The starting design is a nanobody set against a largely helical surface of the bacterial large ribosomal subunit protein uL29. All structures and effects described here are computed predictions, not measurements.

Target sequence: MKAKEIRDLTTAEIEQKIKSLKEELFNLRFQLATGQLENTARIRQVRKDIARMKTIIRERELAANK

Starting nanobody: QVQLVESGGGLVQPGGSLRLSCAASGFTGGYLYETWVRQAPGKGPEWIATIDLEGDTFYADSTKGRFTISRDNAKNTLYLQMTSLKPEDTALYYCARELEDSTSPYGFDYRGPGTQVTVSS

Residues are numbered sequentially along each chain. Target Phe26 is surrounded by binder Tyr33, Trp47, Thr50 and Phe58, and target Phe30 by binder Val37, Pro45, Trp47 and Phe108. Salt bridges join binder Lys64 to target Glu23 and binder Glu98 to target Arg29. Each variant is made from the working design, the best so far, and compared with it.

## F58M

Is it correct to say that F58M is predicted to outperform the starting design?

Result: No, it underperforms. Binder Phe58, in CDR2, lies against target Lys19, Lys22, Glu23 and Phe26. Methionine is hydrophobic too, but may cover this stretch of helix less well than a flat ring. The variant has no reliable pose to confirm this.

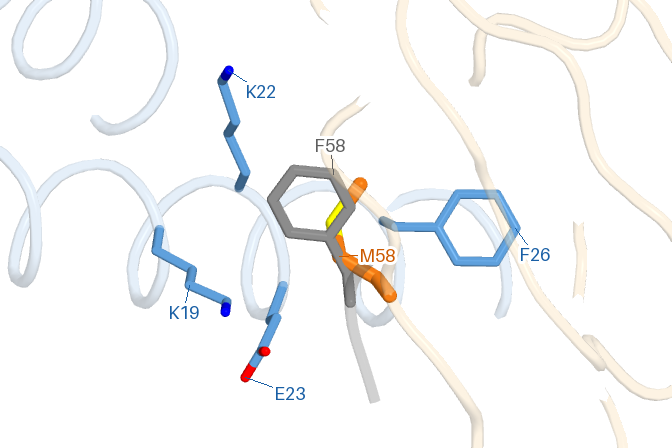
F58M beside target Lys19, Lys22, Glu23 and Phe26, with the old side chain gray, the new one orange and target residues blue. In every panel, a dashed line is a polar contact in that particular model; only those that persist from model to model count as bonds in the text.

## F58Q

Is F58Q predicted to bind more strongly or more weakly than the working design?

Result: More weakly. Glutamine could in principle hydrogen bond with the nearby charged target residues, but no dependable pose emerges. Losing the ring's nonpolar surface probably costs more than an amide can repay.

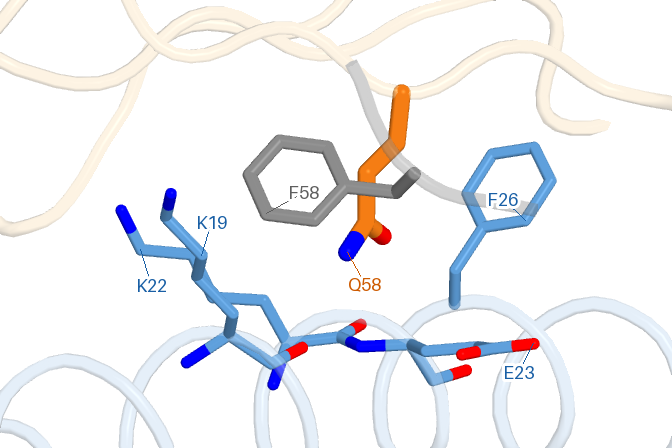
F58Q with target Lys19, Lys22, Glu23 and Phe26.

## E98D

Would E98D be expected to disrupt binding?

Result: No, binding looks undisturbed. The shorter acid in CDR3 keeps the salt bridge to target Arg29. Other changes may offset one another: target Phe30, for example, loses binder Val37 and Phe108 but gains binder Glu46. The mutation is not kept.

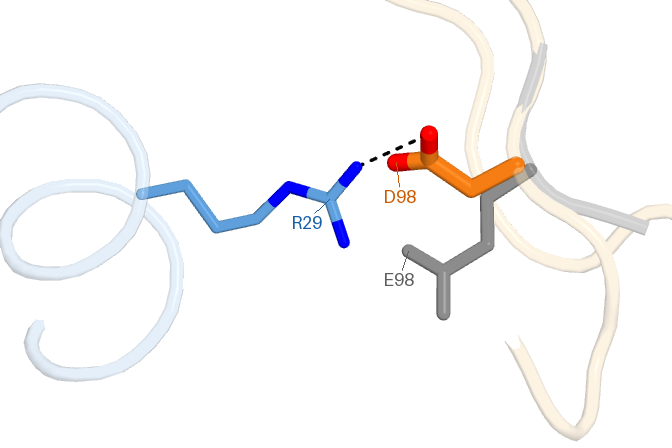
E98D with target Arg29, the old binder laid onto the new pose.

## T50V

What is the predicted effect of T50V on binding?

Result: None. Binder Thr50, in CDR2, touches target Phe26. Valine is similar in size and shape, so the hydroxyl may be dispensable, although the variant's pose is uncertain. The starting design stays.

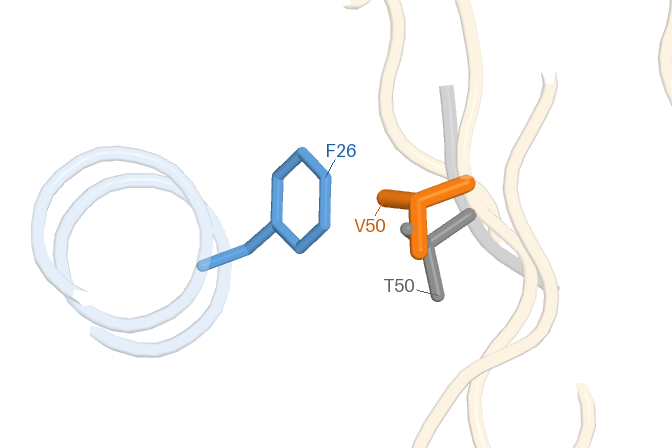
T50V with target Phe26.

## P105L/F108W

Is it correct that P105L/F108W outperforms the working design in predicted binding?

Result: Yes, it does. In CDR3, Pro105 only grazes target Arg29, whereas Leu105 makes a backbone hydrogen bond to it and nestles against target Leu32, Thr40, Ile43 and Arg44. Binder position 108 trades target Phe30 for Ala33, and binder Tyr106 gains a backbone hydrogen bond to target Arg29. The added packing plausibly helps, but neither mutation can take sole credit. Both are carried forward.

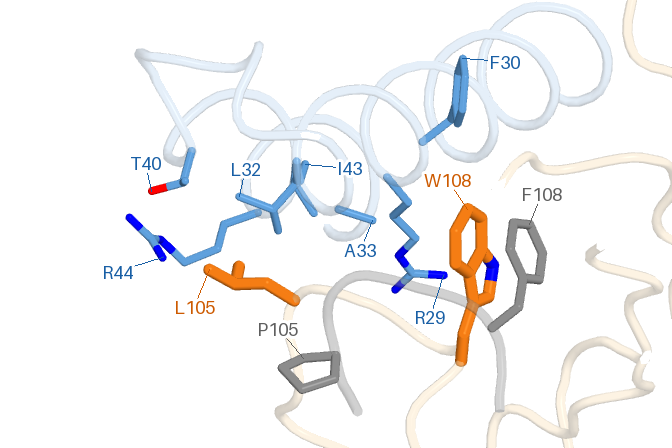
P105L/F108W with target Arg29, Phe30, Leu32, Ala33, Thr40, Ile43 and Arg44.

## Y33F/L105G

Is Y33F/L105G modelled as a stronger or weaker binder than the working design?

Result: Much weaker. Binder Tyr33, in CDR1, rests on target Lys22 and Phe26 and loses its hydroxyl. Glycine removes the leucine side chain and may loosen CDR3. The variant cannot be placed reliably, and it does not separate the two effects.

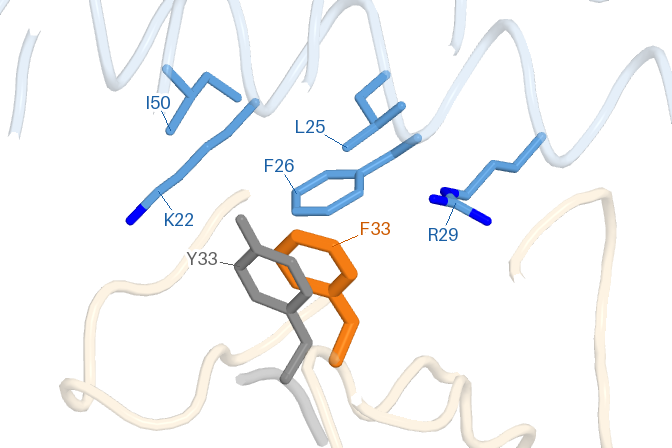
The Y33F mutation with target Lys22, Leu25, Phe26, Arg29 and Ile50.

## F58Y

Would F58Y disrupt binding to the target?

Result: Yes, predicted binding suffers. Tyrosine keeps the ring that meets target Lys19, Lys22, Glu23 and Phe26, but adds a hydroxyl. That group may be crowded or lack a partner, though the pose is too uncertain to tell. Phe58 stays.

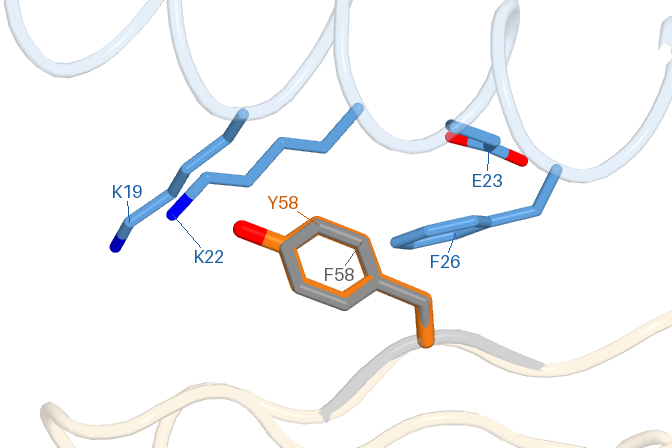
F58Y laid onto the earlier design's pose, with target Lys19, Lys22, Glu23 and Phe26.

## D52N/E98D

What verdict describes the predicted binding consequence of D52N/E98D?

Result: Decline, and a large one. Binder Asp52, in CDR2, forms a salt bridge with target Lys22, while binder Glu98 now pairs with target Arg29 and Arg47. Neutralizing one acid and shortening the other could weaken these links, but there is no trustworthy pose. E98D was harmless in a different background, which is not enough to blame D52N alone.

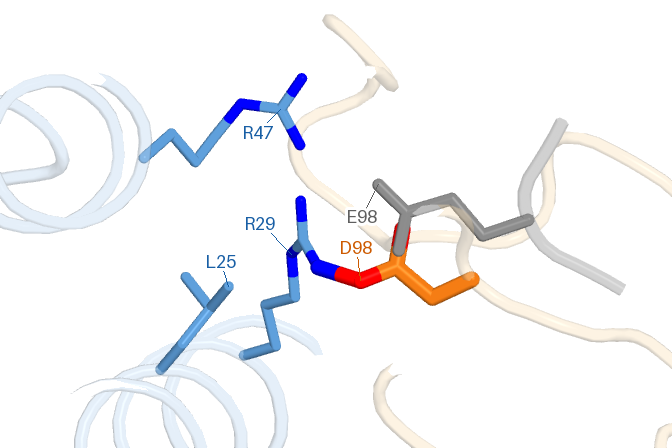
The E98D mutation with target Leu25, Arg29 and Arg47.

## Y33F

Is it correct to expect Y33F alone to bind better than the working design?

Result: No, it underperforms. The ring that meets target Lys22 and Phe26 is retained, so the hydroxyl appears useful, though the contacts do not show why and the new pose is unresolved. The loss is smaller than with Y33F/L105G, suggesting that glycine adds its own cost there.

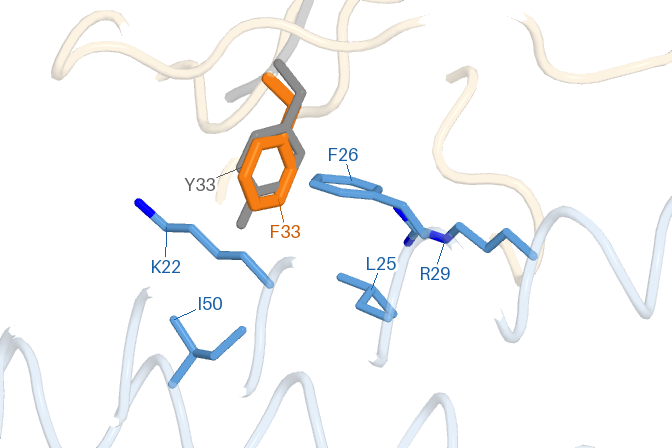
Y33F with target Lys22, Leu25, Phe26, Arg29 and Ile50.

## T50M/T103Q

Is predicted binding stronger or weaker with T50M/T103Q?

Result: Weaker. Binder Thr50 sits against target Phe26, while Thr103 in CDR3 has no consistent target partner. Methionine might crowd a site that tolerates the smaller valine, but with two mutations and no clear pose, the cause remains open. Neither is kept.

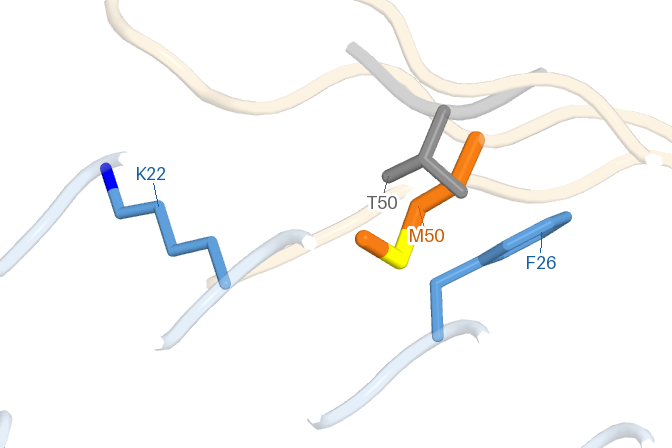
The T50M mutation with target Lys22 and Phe26.

## E98A/S104F

Would E98A/S104F disrupt binding?

Result: No, it is predicted to enhance it. Ala98 gives up the salt bridges to target Arg29 and Arg47. Also in CDR3, Ser104 only brushes those arginines, whereas Phe104 packs against target Phe26, Arg29 and Phe30. The pose shifts, bringing the binder's framework residues Val37 and Pro45 onto target Phe30 and parting binder Asp52 from target Lys22. Aromatic packing seems to outweigh the lost charge pairs, though neither mutation is tested alone. Both join the working design.

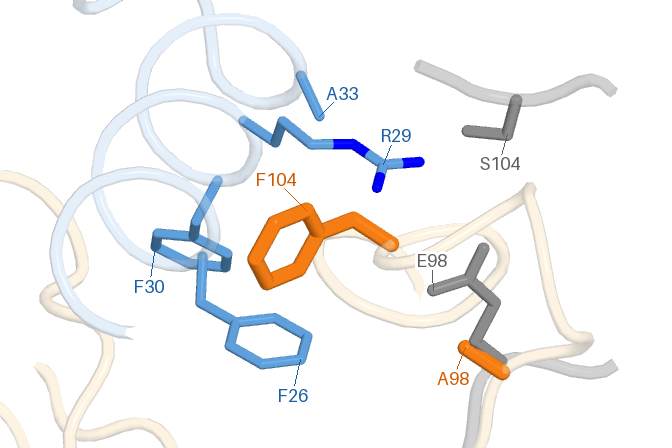
E98A/S104F with target Phe26, Arg29, Phe30 and Ala33, the old binder laid onto the new pose.

## L105P

What is the computed binding consequence of L105P?

Result: Improvement. In the shifted pose, binder Leu105 has no lasting contact with the target. The restored proline rests on target Phe30 and Ala33, and binder Trp108 now reaches Phe30 as well. Proline's rigid ring may hold CDR3 in a shape that suits this pose, so a residue's value seems to depend on its neighbours. The mutation is carried forward.

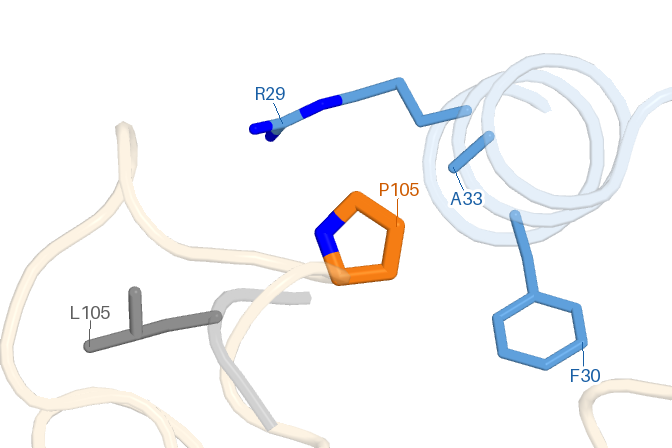
L105P with target Arg29, Phe30 and Ala33, the old binder laid onto the new pose.

## W108F

Is it correct that W108F is predicted to outperform the working design?

Result: No, it falls far short. Either ring at binder position 108 touches target Phe30. With the smaller one, however, target Arg29 loses its salt bridge and backbone hydrogen bond with binder Asp101, and its packing with binder Phe104. Tryptophan may therefore brace the rest of CDR3, and it stays.

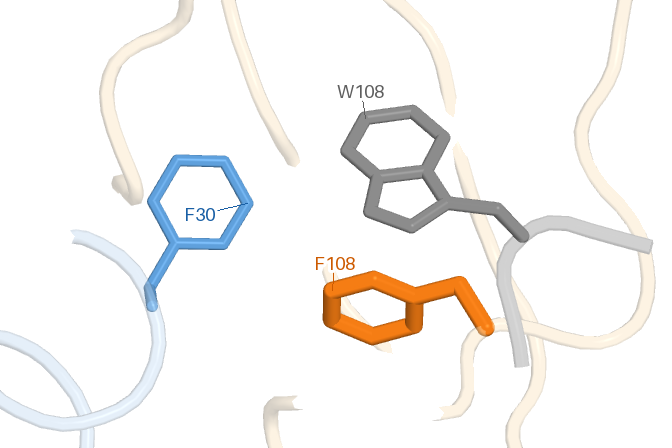
W108F with target Phe30.

## P105Y

Is P105Y expected to be a stronger or weaker binder than the working design?

Result: Weaker. Tyrosine keeps proline's contact with target Ala33 but loses Phe30. As with leucine in this background, a larger side chain apparently cannot replace proline's compact fit.

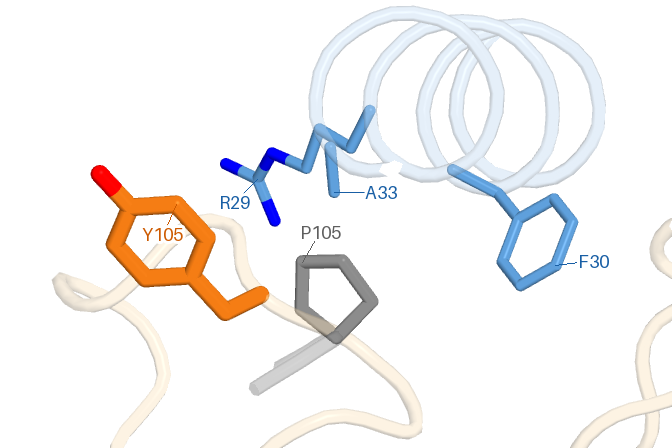
P105Y with target Arg29, Phe30 and Ala33.

## F58L

Would F58L be predicted to disrupt binding?

Result: Yes, severely. Leucine still meets target Lys22, Glu23 and Phe26 but no longer reaches Lys19. Together with the methionine, glutamine and tyrosine variants, this suggests that the site prefers a flat, wholly nonpolar ring.

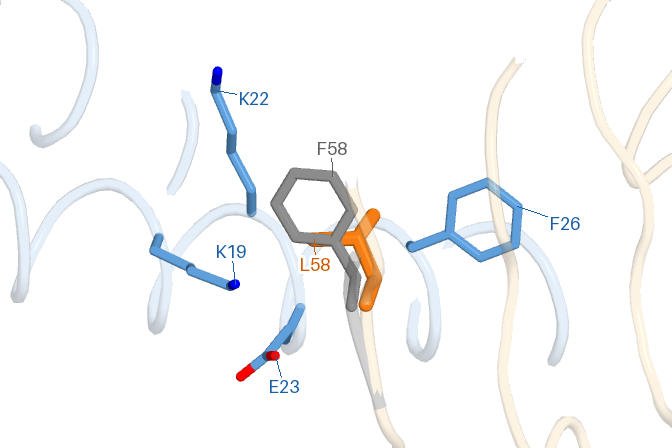
F58L with target Lys19, Lys22, Glu23 and Phe26.

## Y33N/F58S

Which word sums up the modelled effect of Y33N/F58S on binding?

Result: Decline, a steep one. Two binder rings that flank target Phe26 give way to small polar side chains, and no convincing pose is found. Lost aromatic packing is the likely cause, with each mutation's share unknown.

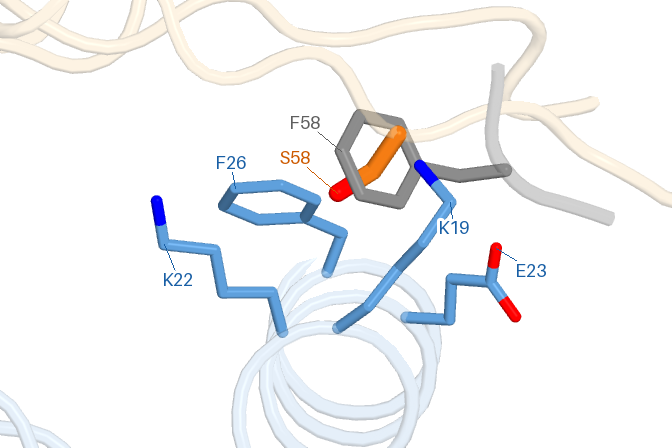
The F58S mutation with target Lys19, Lys22, Glu23 and Phe26.

## F104V

Is it correct that F104V beats the working design in predicted binding?

Result: No, it does far worse. Binder Phe104 lies against target Phe26 and Arg29 and makes a backbone hydrogen bond to the latter, whereas valine holds no stable contact. Binder Asp101 also loses its backbone hydrogen bond to Arg29, and binder Pro105 leaves target Phe30. Valine is probably too short to anchor the loop.

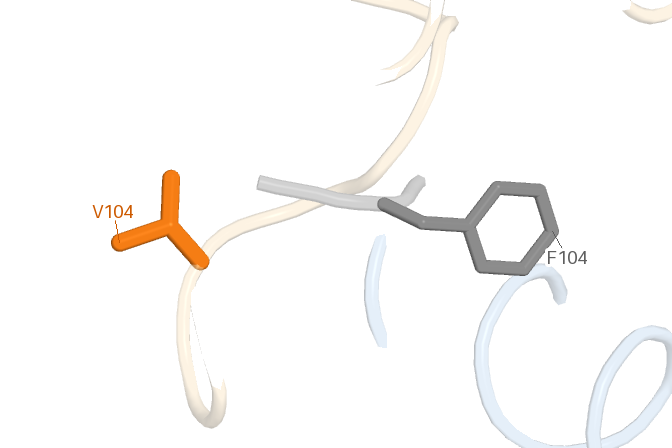
F104V, the old binder laid onto the new pose, with no target residue close enough to be drawn.

## What the target favors

The best design carries E98A/S104F/F108W relative to the start. It is predicted to bind far better, with moderate confidence in the modelled interface.

Final sequence: QVQLVESGGGLVQPGGSLRLSCAASGFTGGYLYETWVRQAPGKGPEWIATIDLEGDTFYADSTKGRFTISRDNAKNTLYLQMTSLKPEDTALYYCARALEDSTFPYGWDYRGPGTQVTVSS

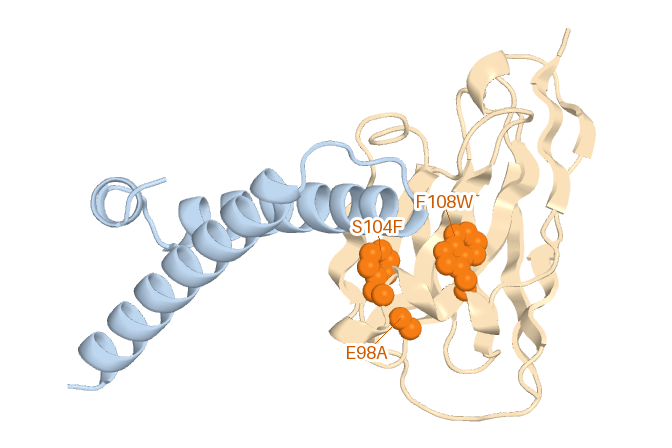
The whole final complex, with the target pale blue, the binder pale orange and side chains that differ from the start as orange spheres.

The predictions favor a binder that encloses target Phe26 and Phe30 in aromatic and other nonpolar side chains. Around Phe26, they prefer phenylalanine at binder positions 58 and 104 and tyrosine at 33, with threonine or valine tolerated at 50. Around Phe30, the final pose prefers binder Pro105 and Trp108. The binder's framework residues Val37, Pro45 and Trp47 complete this surface, though no variant tests them. Polar contacts, likewise untested, border it: binder Asp101 with target Arg29, binder Lys64 and Tyr59 with target Glu23, and binder Thr57 with target Lys19.

The predictions argue against shrinking the binder's rings at 104 and 108, removing the hydroxyl of Tyr33, putting a bulky residue at 105 once Phe104 is present, or replacing Phe58, even with a close relative.